The target is an EF-hand domain-containing protein from a Lentisphaerota bacterium: MTARNQANETRITALMPGKLADILRRAGARHASPEAIQADLDAGAPVNDDGTINLIEYAAWLVGRMADGD

The starting binder is a nanobody, numbered sequentially along its chain: QVQLVESGGGLVQAGGSLRLSCAVSGRISSSDRMGWFRQAPGKEREFVATIRWGNGFTLYADSVKGRFTISRDTAKNMVFLQMNSLKIEDTALYYCAVGQGGNAFLSILLGINDYWGQGTQVTVSS

Co-folded model of the target and the binder:
């Protein structure tokens, strides 16, 4: 899985956990990992029926968690 | 404080191109995220594209990937959206926005940004 010029082929509404981790790391969450994302899914983060993740819905879940869990 | 002014909107035929500009006044830090959003009549405002000011990292909504390109000119304090292969469904009021702070990436993705422009209309006709 190469990160070369993937923006044109990436669907942010249906990301595999590995790809989501890559995006988060490039966005500045350098310790993001598929394992950390799976822990979030286990904790109730939204997931598509096919196991992919919608980045926008996941981001909303993260923000909601920070407001509630703090 | 930051002010944003969009320009470049207009009427264009499907398949055509437009380039939007966003002039930024005020201080922008390297960790800030610039973004474009759009809102068609009767629909919710939606994320289009974002760019991180410092390193140029970009991300696009699925509906525009491969057709739209966000860019920035740090010397001129400007952000651009090059829109190619325009479709009728791209018709909307387009907004520039800035997300700041530790959660800037999440804020820009979700449209809960500190600063917004007034918008520029793009109308795509058949």
């Amino acid at each position: 899985m190469t990160a070369r010029n993937q923006a044109n082929e990436t669907r942010i509404t249906a990301l595999m956990p590995g790809k989501l981790a890559d995006i988060l790391r490039r966005a500045g969450a350098r310790h993001a990992s598929p394992e950390a994302i799976q822990a979030d899914l286990d904790a109730g983060a939204p997931v598509n029926d096919d196991g992919t993740i919608n980045l926008i819905e996941y981001a909303a879940w993260l923000v909601g968690r920070m407001a509630d869990g703090d | 404080q930051v002010q944003l002014v969009e320009s470049g909107g207009g009427l264009v035929q499907a398949g055509g191109s437009l380039r939007l500009s966003c002039a930024v006044s005020g201080r922008i830090s390297s960790s800030d995220r610039m973004g474009w959003f759009r809102q068609a009549p009767g629909k919710e405002r939606e994320f289009v594209a974002t760019i991180r000011w410092g390193n140029g990292f970009t991300l696009y909504a699925d509906s525009v990937k491969g057709r739209f390109t966000i860019s920035r000119d740090t010397a001129k304090n400007m952000v651009f959206l090059q829109m190619n292969s325009l479709k009728i469904e791209d018709t909307a009021l387009y907004y520039c926005a800035v997300g700041q702070g530790g959660n800037a990436f999440l804020s820009i993705l979700l449209g809960i940004n500190d600063y917004w422009g007034q918008g520029t209309q793009v109308t795509v006709s058949s």

All structures and changes in binding described here are predictions, not measurements.

Q: Does p.Arg52Phe + p.Gly102Pro damage the interface between the starting binder and the target?

A: No, predicted binding improves greatly. In CDR2, Arg52 has no stable contact, whereas Phe52 rests against target Ala27, plausibly a better partner for a ring than for a charge. CDR3 position 102 makes no lasting contact either way, though proline may stiffen the loop. Binder Phe105 gains target Ile23, while binder Phe57 loses target Ala27. The credit cannot be divided, and both mutations carry into the incumbent, the best design so far.

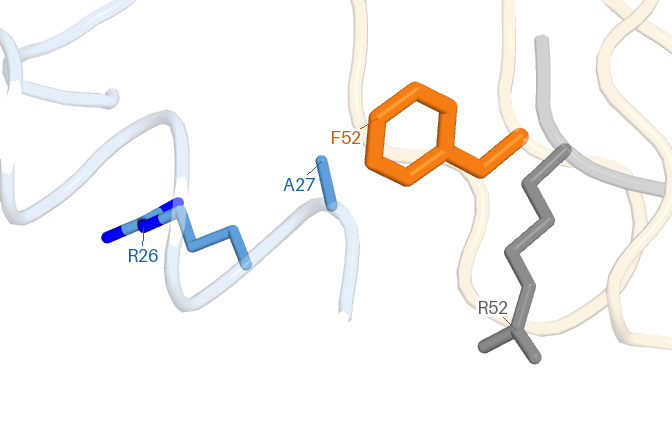
The p.Arg52Phe mutation beside target Arg26 and Ala27, with the old side chain gray, the new one orange and target residues blue. Only one of the repeated predictions is pictured each time, with dashes for its possible hydrogen bonds; the discussion ignores those that don't recur across predictions.

Q: How does the p.Arg33Phe mutant compare with the incumbent in affinity?

A: It is predicted to outperform it. This CDR1 position trades a hydrogen bond to the backbone of target Ala27 for nonpolar contact with that residue. Binder Phe57 regains target Ala27, and binder Asn55 now hydrogen-bonds to the backbone of target Arg26. An aromatic cluster seems to suit this helix end, and Phe33 is kept.

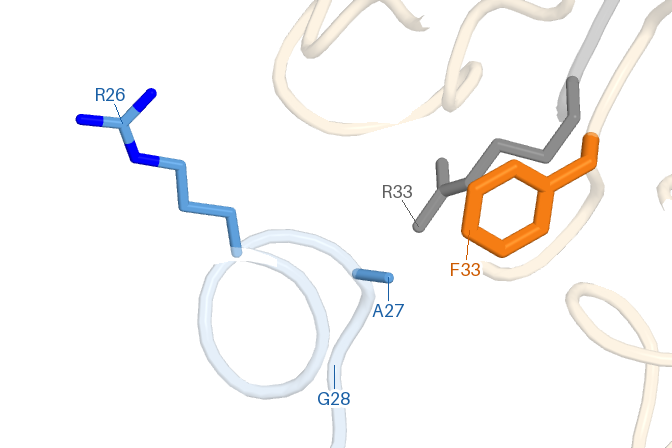
The p.Arg33Phe mutation with target Arg26, Ala27 and Gly28.

Q: Is p.Phe52Thr + p.Phe105Arg a gain-of-affinity change?

A: No, predicted affinity drops sharply, and the binder has no reliable placement. Both rings touch target Ala27 in the incumbent, and Phe105, in CDR3, also covers target Ile23 and Leu24. Putting a charge on that nonpolar patch is probably costly, but the two effects are not separated.

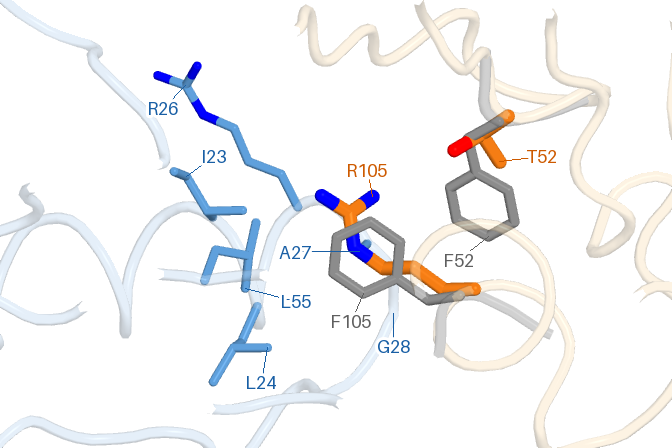
The p.Phe52Thr + p.Phe105Arg mutant overlaid on the earlier pose, near target Ile23, Leu24 and Ala27.

Q: Is the p.Leu109Pro + p.Leu110Phe mutant worth pursuing for binding?

A: No, it is predicted to bind far worse, with an uncertain pose. These CDR3 leucines lie along one target helix, Leu109 against its Leu55 and Ile56, and Leu110 against its Ala59, Ala60 and Val63. Proline may distort the binder's backbone, and phenylalanine may crowd the helix.

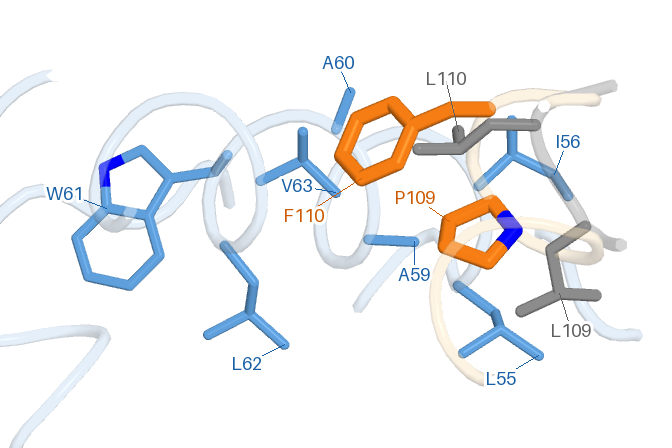
The p.Leu109Pro + p.Leu110Phe mutant overlaid on the earlier pose, near target Leu55, Ile56, Ala59, Ala60 and Val63.

Q: Up, down or flat: binding after p.Phe57Lys?

A: Far down, by prediction, and no convincing complex emerges. Phe57 in CDR2 spans target Ile23, Arg26 and Ala27. Lysine removes that broad ring and would bring a positive charge near the target's arginine, both plausible costs.

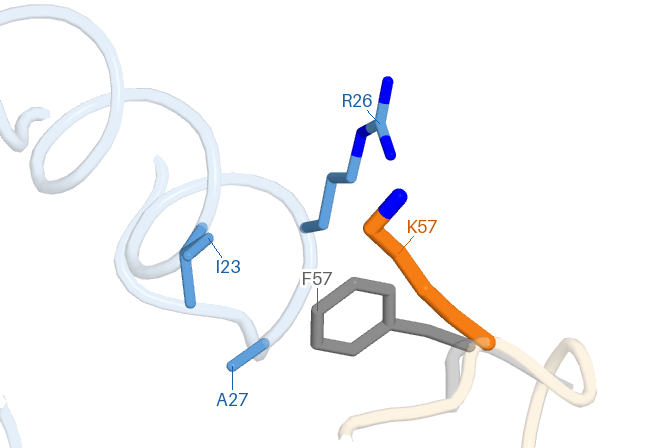
The p.Phe57Lys mutant overlaid on the earlier pose, with target Ile23, Arg26 and Ala27.

Q: Imagine a binder that differs from the incumbent only by p.Leu106Tyr + p.Ile112Thr. How would its affinity compare?

A: It is expected to be lower. In CDR3, Tyr106 keeps the leucine's contacts with target Ala59, Leu62 and Val63 and adds target Leu24. However, Thr112 gives up the isoleucine's contact with target Val63, and binder Asn103 loses target Met66. Either mutation could be responsible.

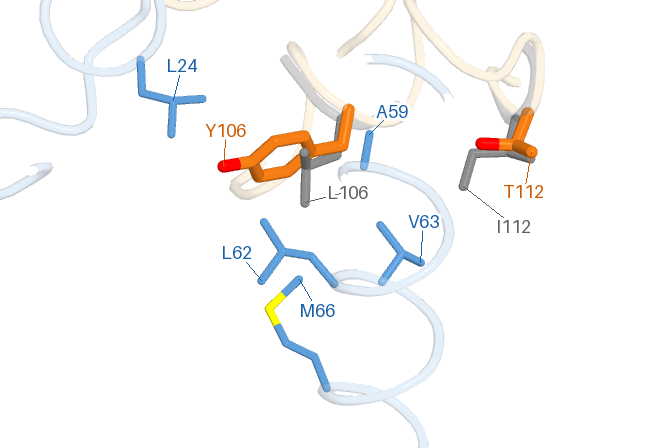
The p.Leu106Tyr + p.Ile112Thr mutations with target Leu24, Ala59, Leu62, Val63 and Met66.

Q: Does p.Leu109Tyr + p.Leu110Ser damage the interface?

A: Yes, binding likely suffers badly, and the pose becomes unreliable. Tyrosine may fit poorly against target Leu55 and Ile56, while small, polar serine would cover less of target Ala59, Ala60 and Val63 than leucine does.

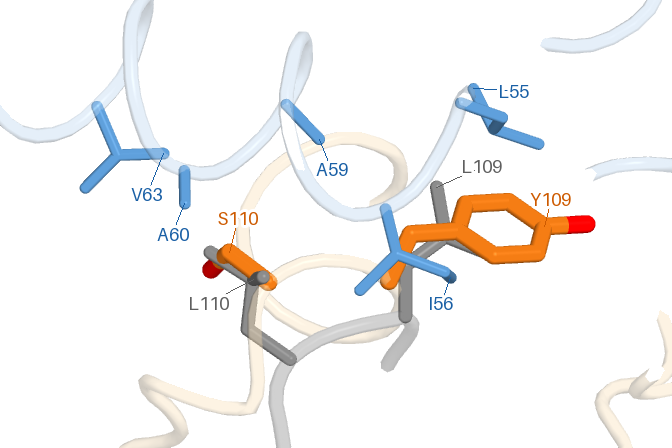
The p.Leu109Tyr + p.Leu110Ser mutations with target Leu55, Ile56, Ala59, Ala60 and Val63.

Q: How does p.Phe105Lys + p.Leu110Thr compare with the incumbent?

A: It falls far short in predicted affinity, with no trustworthy placement. Lysine replaces the ring over target Ile23, Leu24 and Ala27, and threonine replaces the leucine over target Ala59, Ala60 and Val63. Hydrophobic contact probably weakens on both helices at once.

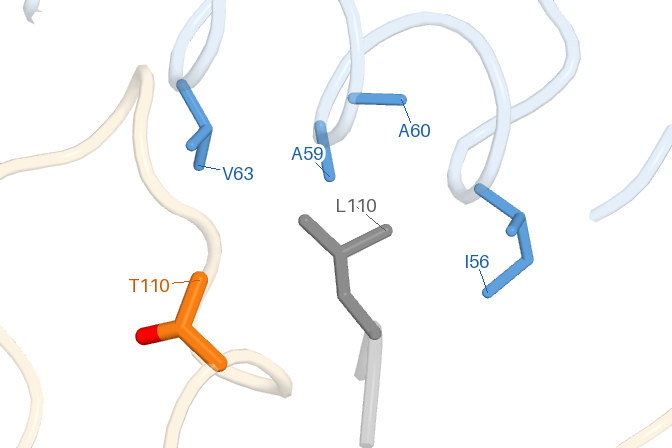
The p.Leu110Thr mutation overlaid on the earlier pose, with target Ile56, Ala59, Ala60 and Val63.

Q: Is p.Ser107Phe + p.Asp114Ala a gain-of-affinity change?

A: Yes, predicted affinity improves. Ser107 in CDR3 has no lasting contact, but Phe107 reaches target Val63, extending the nonpolar interface. Position 114 has no stable contact before or after. The new ring is the more visible explanation, though it is not tested alone, and both mutations join the incumbent.

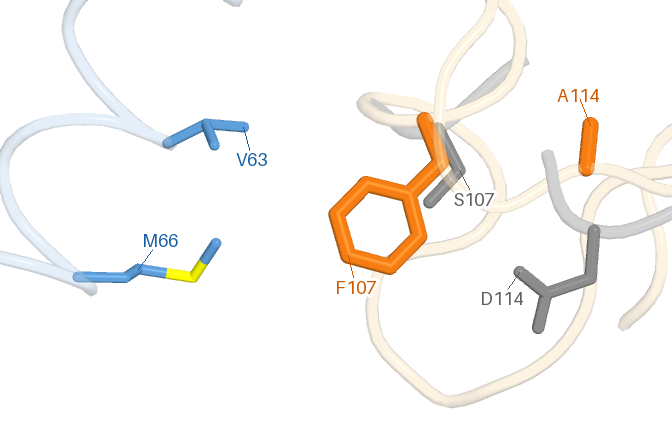
The p.Ser107Phe + p.Asp114Ala mutations with target Val63 and Met66.

Q: Is p.Phe57Tyr + p.Leu110Tyr worth pursuing?

A: No, modelled binding is much weaker and the pose is in doubt. Position 57 adds only a hydroxyl beside target Ile23, Arg26 and Ala27, while position 110 brings a large ring to target Ala59, Ala60 and Val63. Either site may lack room for tyrosine.

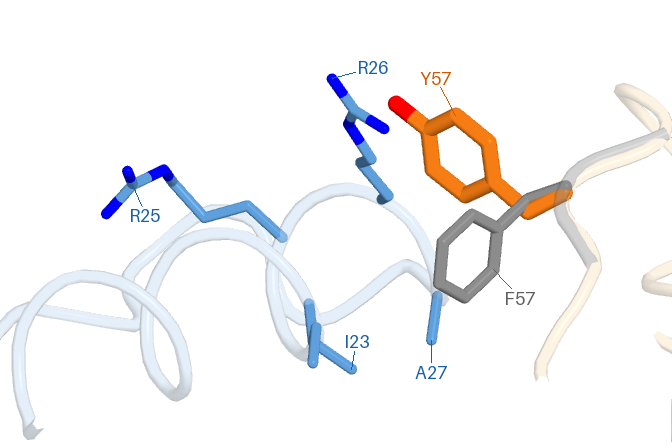
The p.Phe57Tyr mutation overlaid on the earlier pose, near target Ile23, Arg26 and Ala27.

Q: Up, down or flat: binding after p.Phe33Tyr + p.Phe57Pro?

A: Steeply down in the prediction. Tyr33 only grazes target Arg26 and Ala27, and Pro57 only brushes target Arg26, losing the ring's hold on target Ile23 and Ala27. Binder Phe52 also loses target Ala27, and binder Asn55 loses its hydrogen bond. These residues appear to support one another.

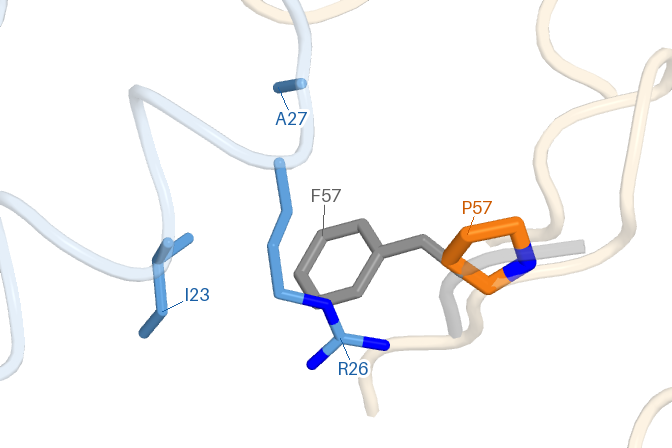
The p.Phe57Pro mutation with target Ile23, Arg26 and Ala27.

Q: If a binder differs from the incumbent only by p.Leu109Tyr, how does its affinity compare?

A: It is predicted to be far lower, with no dependable pose. This mutation is therefore harmful even with binder Leu110 intact. The surface of target Leu55 and Ile56 seems to suit leucine's compact, nonpolar shape better than a long ring with a hydroxyl.

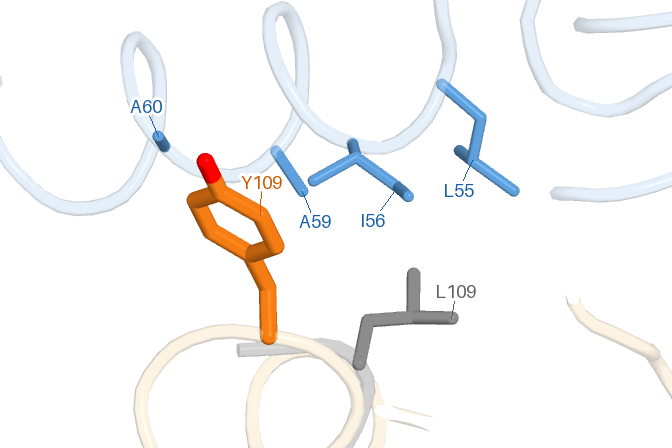
The p.Leu109Tyr mutation with target Leu55, Ile56, Ala59 and Ala60.

Q: Does p.Phe52Asn + p.Ile112Arg damage the interface?

A: No, binding likely holds. Asn52 gives up the contact with target Ala27, and position 112, by now only skimming target Val63, does the same as arginine. Unless the two effects cancel, the ring at 52 is dispensable here, perhaps because other binder rings cover target Ala27. The incumbent stays.

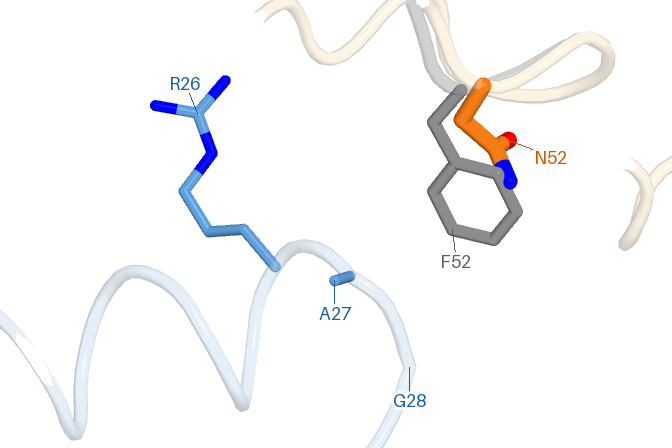
The p.Phe52Asn mutation with target Arg26, Ala27 and Gly28.

Q: How does p.Phe105Tyr + p.Leu109Asn compare with the incumbent?

A: Its computed binding falls well short, and its placement is uncertain. Both mutations put polar groups against nonpolar surfaces: a hydroxyl near target Ile23, Leu24 and Ala27, and an amide near target Leu55 and Ile56. Shedding water from these groups may go unrewarded.

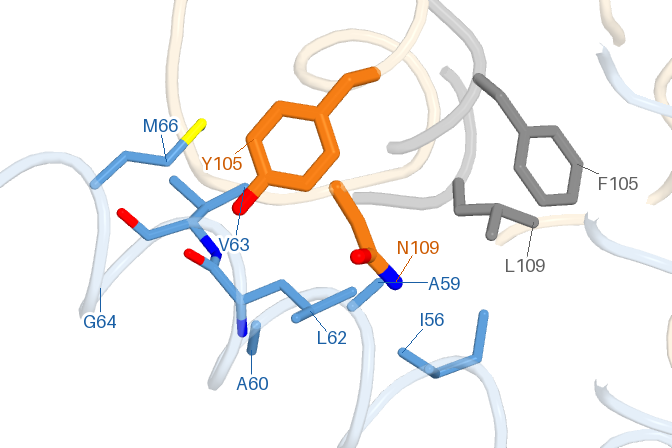
The p.Phe105Tyr + p.Leu109Asn mutant overlaid on the earlier pose, near target Ile56, Ala59, Leu62 and Val63.

Q: Is p.Phe105Met a gain-of-affinity substitution?

A: No, it reduces predicted affinity. Methionine keeps target Leu24 and Ala27 but loses target Ile23, and binder Leu59 loses target Ile12. Being hydrophobic is apparently not enough at 105, and shape probably matters too.

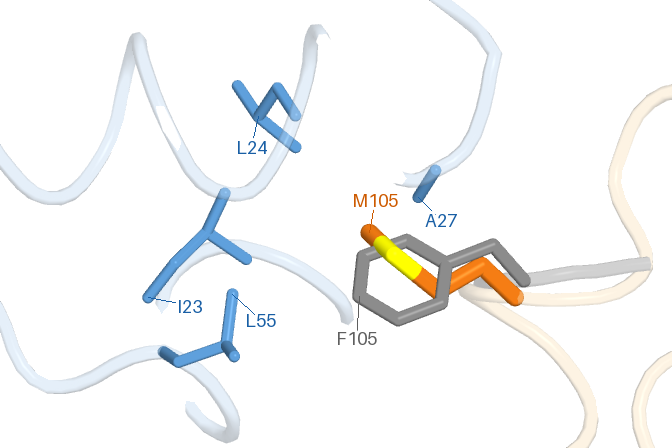
The p.Phe105Met mutation with target Ile23, Leu24, Ala27 and Leu55.

Q: Is p.Phe33Thr + p.Leu110Tyr worth pursuing?

A: No, it is expected to bind much more weakly. Thr33 lets go of target Ala27, and Tyr110 keeps target Ala60 and Val63 but not Ala59. Binder Asn103 and Leu106 lose target Met66 and Val63, respectively. Binder Phe47, Phe52 and Phe105 pick up target Ile56, Gly28 and Leu55, in that order, suggesting a shifted fit that does not repay the losses.

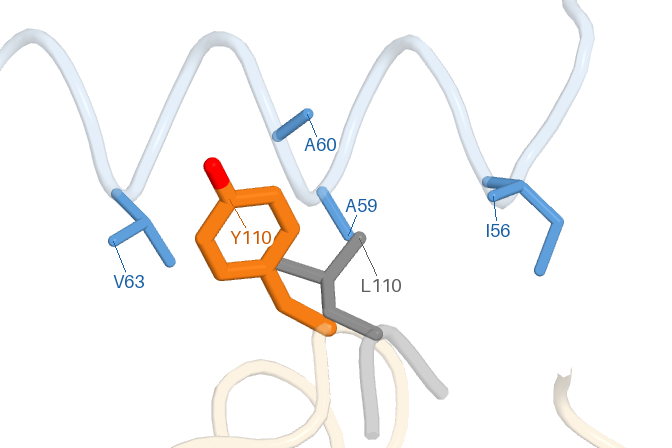
The p.Leu110Tyr mutation with target Ile56, Ala59, Ala60 and Val63.

Q: Up, down or flat: binding after p.Phe52Trp + p.Asn55Met?

A: Roughly flat, as modelled. Trp52 keeps target Ala27 and adds target Gly28, while Met55 forfeits the hydrogen bond to target Arg26's backbone. Binder Asp62 gains a salt bridge with target Arg11, but binder Phe57 and Phe105 both lose target Ile23. Gains and losses may balance, and neither mutation is kept.

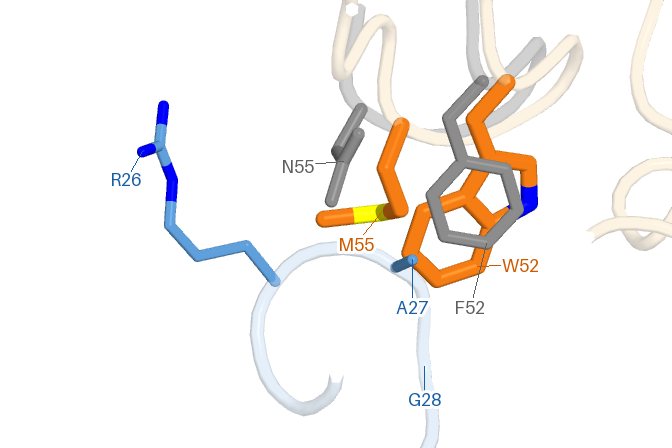
The p.Phe52Trp + p.Asn55Met mutations with target Arg26, Ala27 and Gly28.

Q: Imagine changing the incumbent only by p.Asn103Thr. How would affinity compare?

A: Predicted affinity is lower. Both side chains touch target Met66, so the contacts do not explain the drop. Threonine's branching might alter the shape of CDR3.

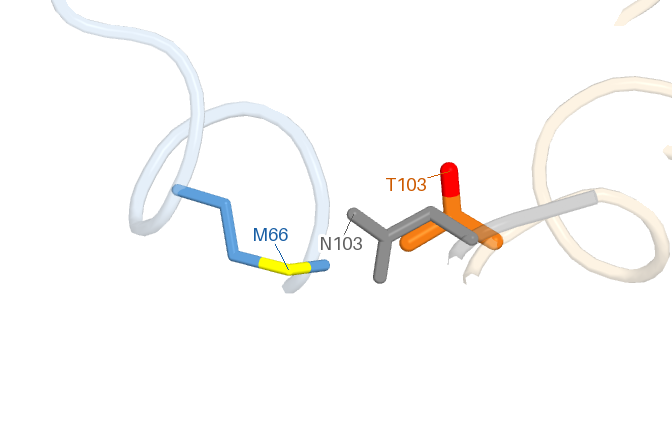
The p.Asn103Thr mutation with target Met66.

Q: Does p.Phe105Tyr damage the interface?

A: Yes, binding likely suffers severely. Tyrosine retains target Leu24 and Ala27 and reaches target Ala29, but loses target Ile23, while binder Leu59 loses target Ile12. Methionine causes the same two losses, suggesting that phenylalanine's particular fit helps seat the binder. The hydroxyl may impose a further cost.

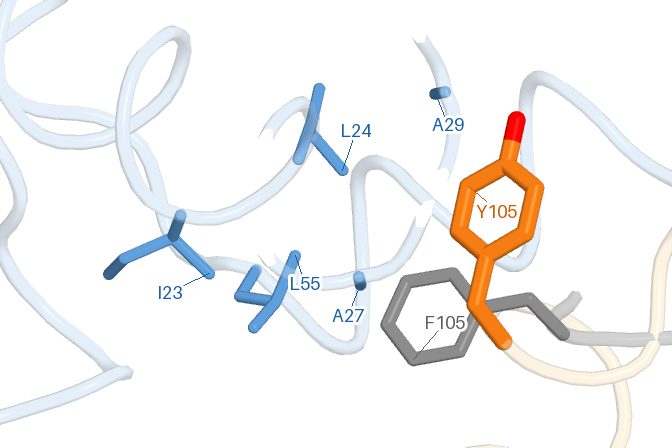
The p.Phe105Tyr mutation with target Ile23, Leu24, Ala27, Ala29 and Leu55.

The best design overall carries p.Arg33Phe + p.Arg52Phe + p.Gly102Pro + p.Ser107Phe + p.Asp114Ala. It has a confidently modelled interface and is predicted to bind far better than the start: QVQLVESGGGLVQAGGSLRLSCAVSGRISSSDFMGWFRQAPGKEREFVATIFWGNGFTLYADSVKGRFTISRDTAKNMVFLQMNSLKIEDTALYYCAVGQGPNAFLFILLGINAYWGQGTQVTVSS

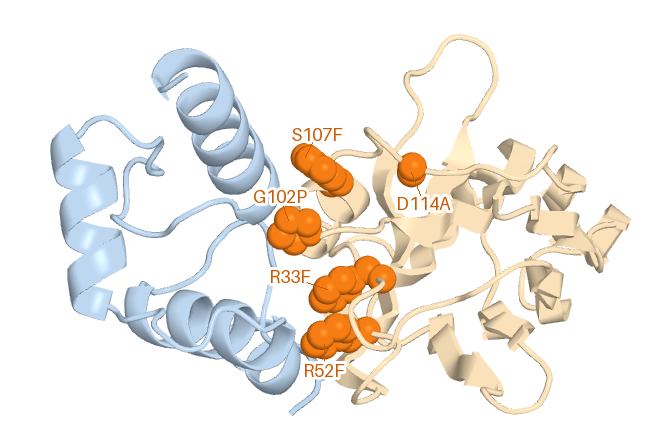
The final complex, with the target pale blue, the binder pale orange and side chains that differ from the start as orange spheres.

The predictions favor close-fitting hydrophobic side chains over two target helices. Around target Ile23, Leu24, Arg26 and Ala27, they favor phenylalanine at binder positions 33, 57 and 105, with 52 more forgiving. Along the target helix from Leu55 to Met66, they favor binder Asn103, Leu106, Phe107, Leu109 and Leu110, although 106, 107 and 110 are only ever changed alongside other positions. In the framework, binder Phe47 touches target Ile12 and binder Asp62 hydrogen-bonds to target Ile12 and Thr13, but neither is tested.

The predictions disfavor charged or polar residues in the hydrophobic core, and mutants with proline at binder 57 or 109 also fare badly. Even seemingly conservative swaps deserve caution, since tyrosine alone at binder 105 or 109 sharply lowers predicted binding.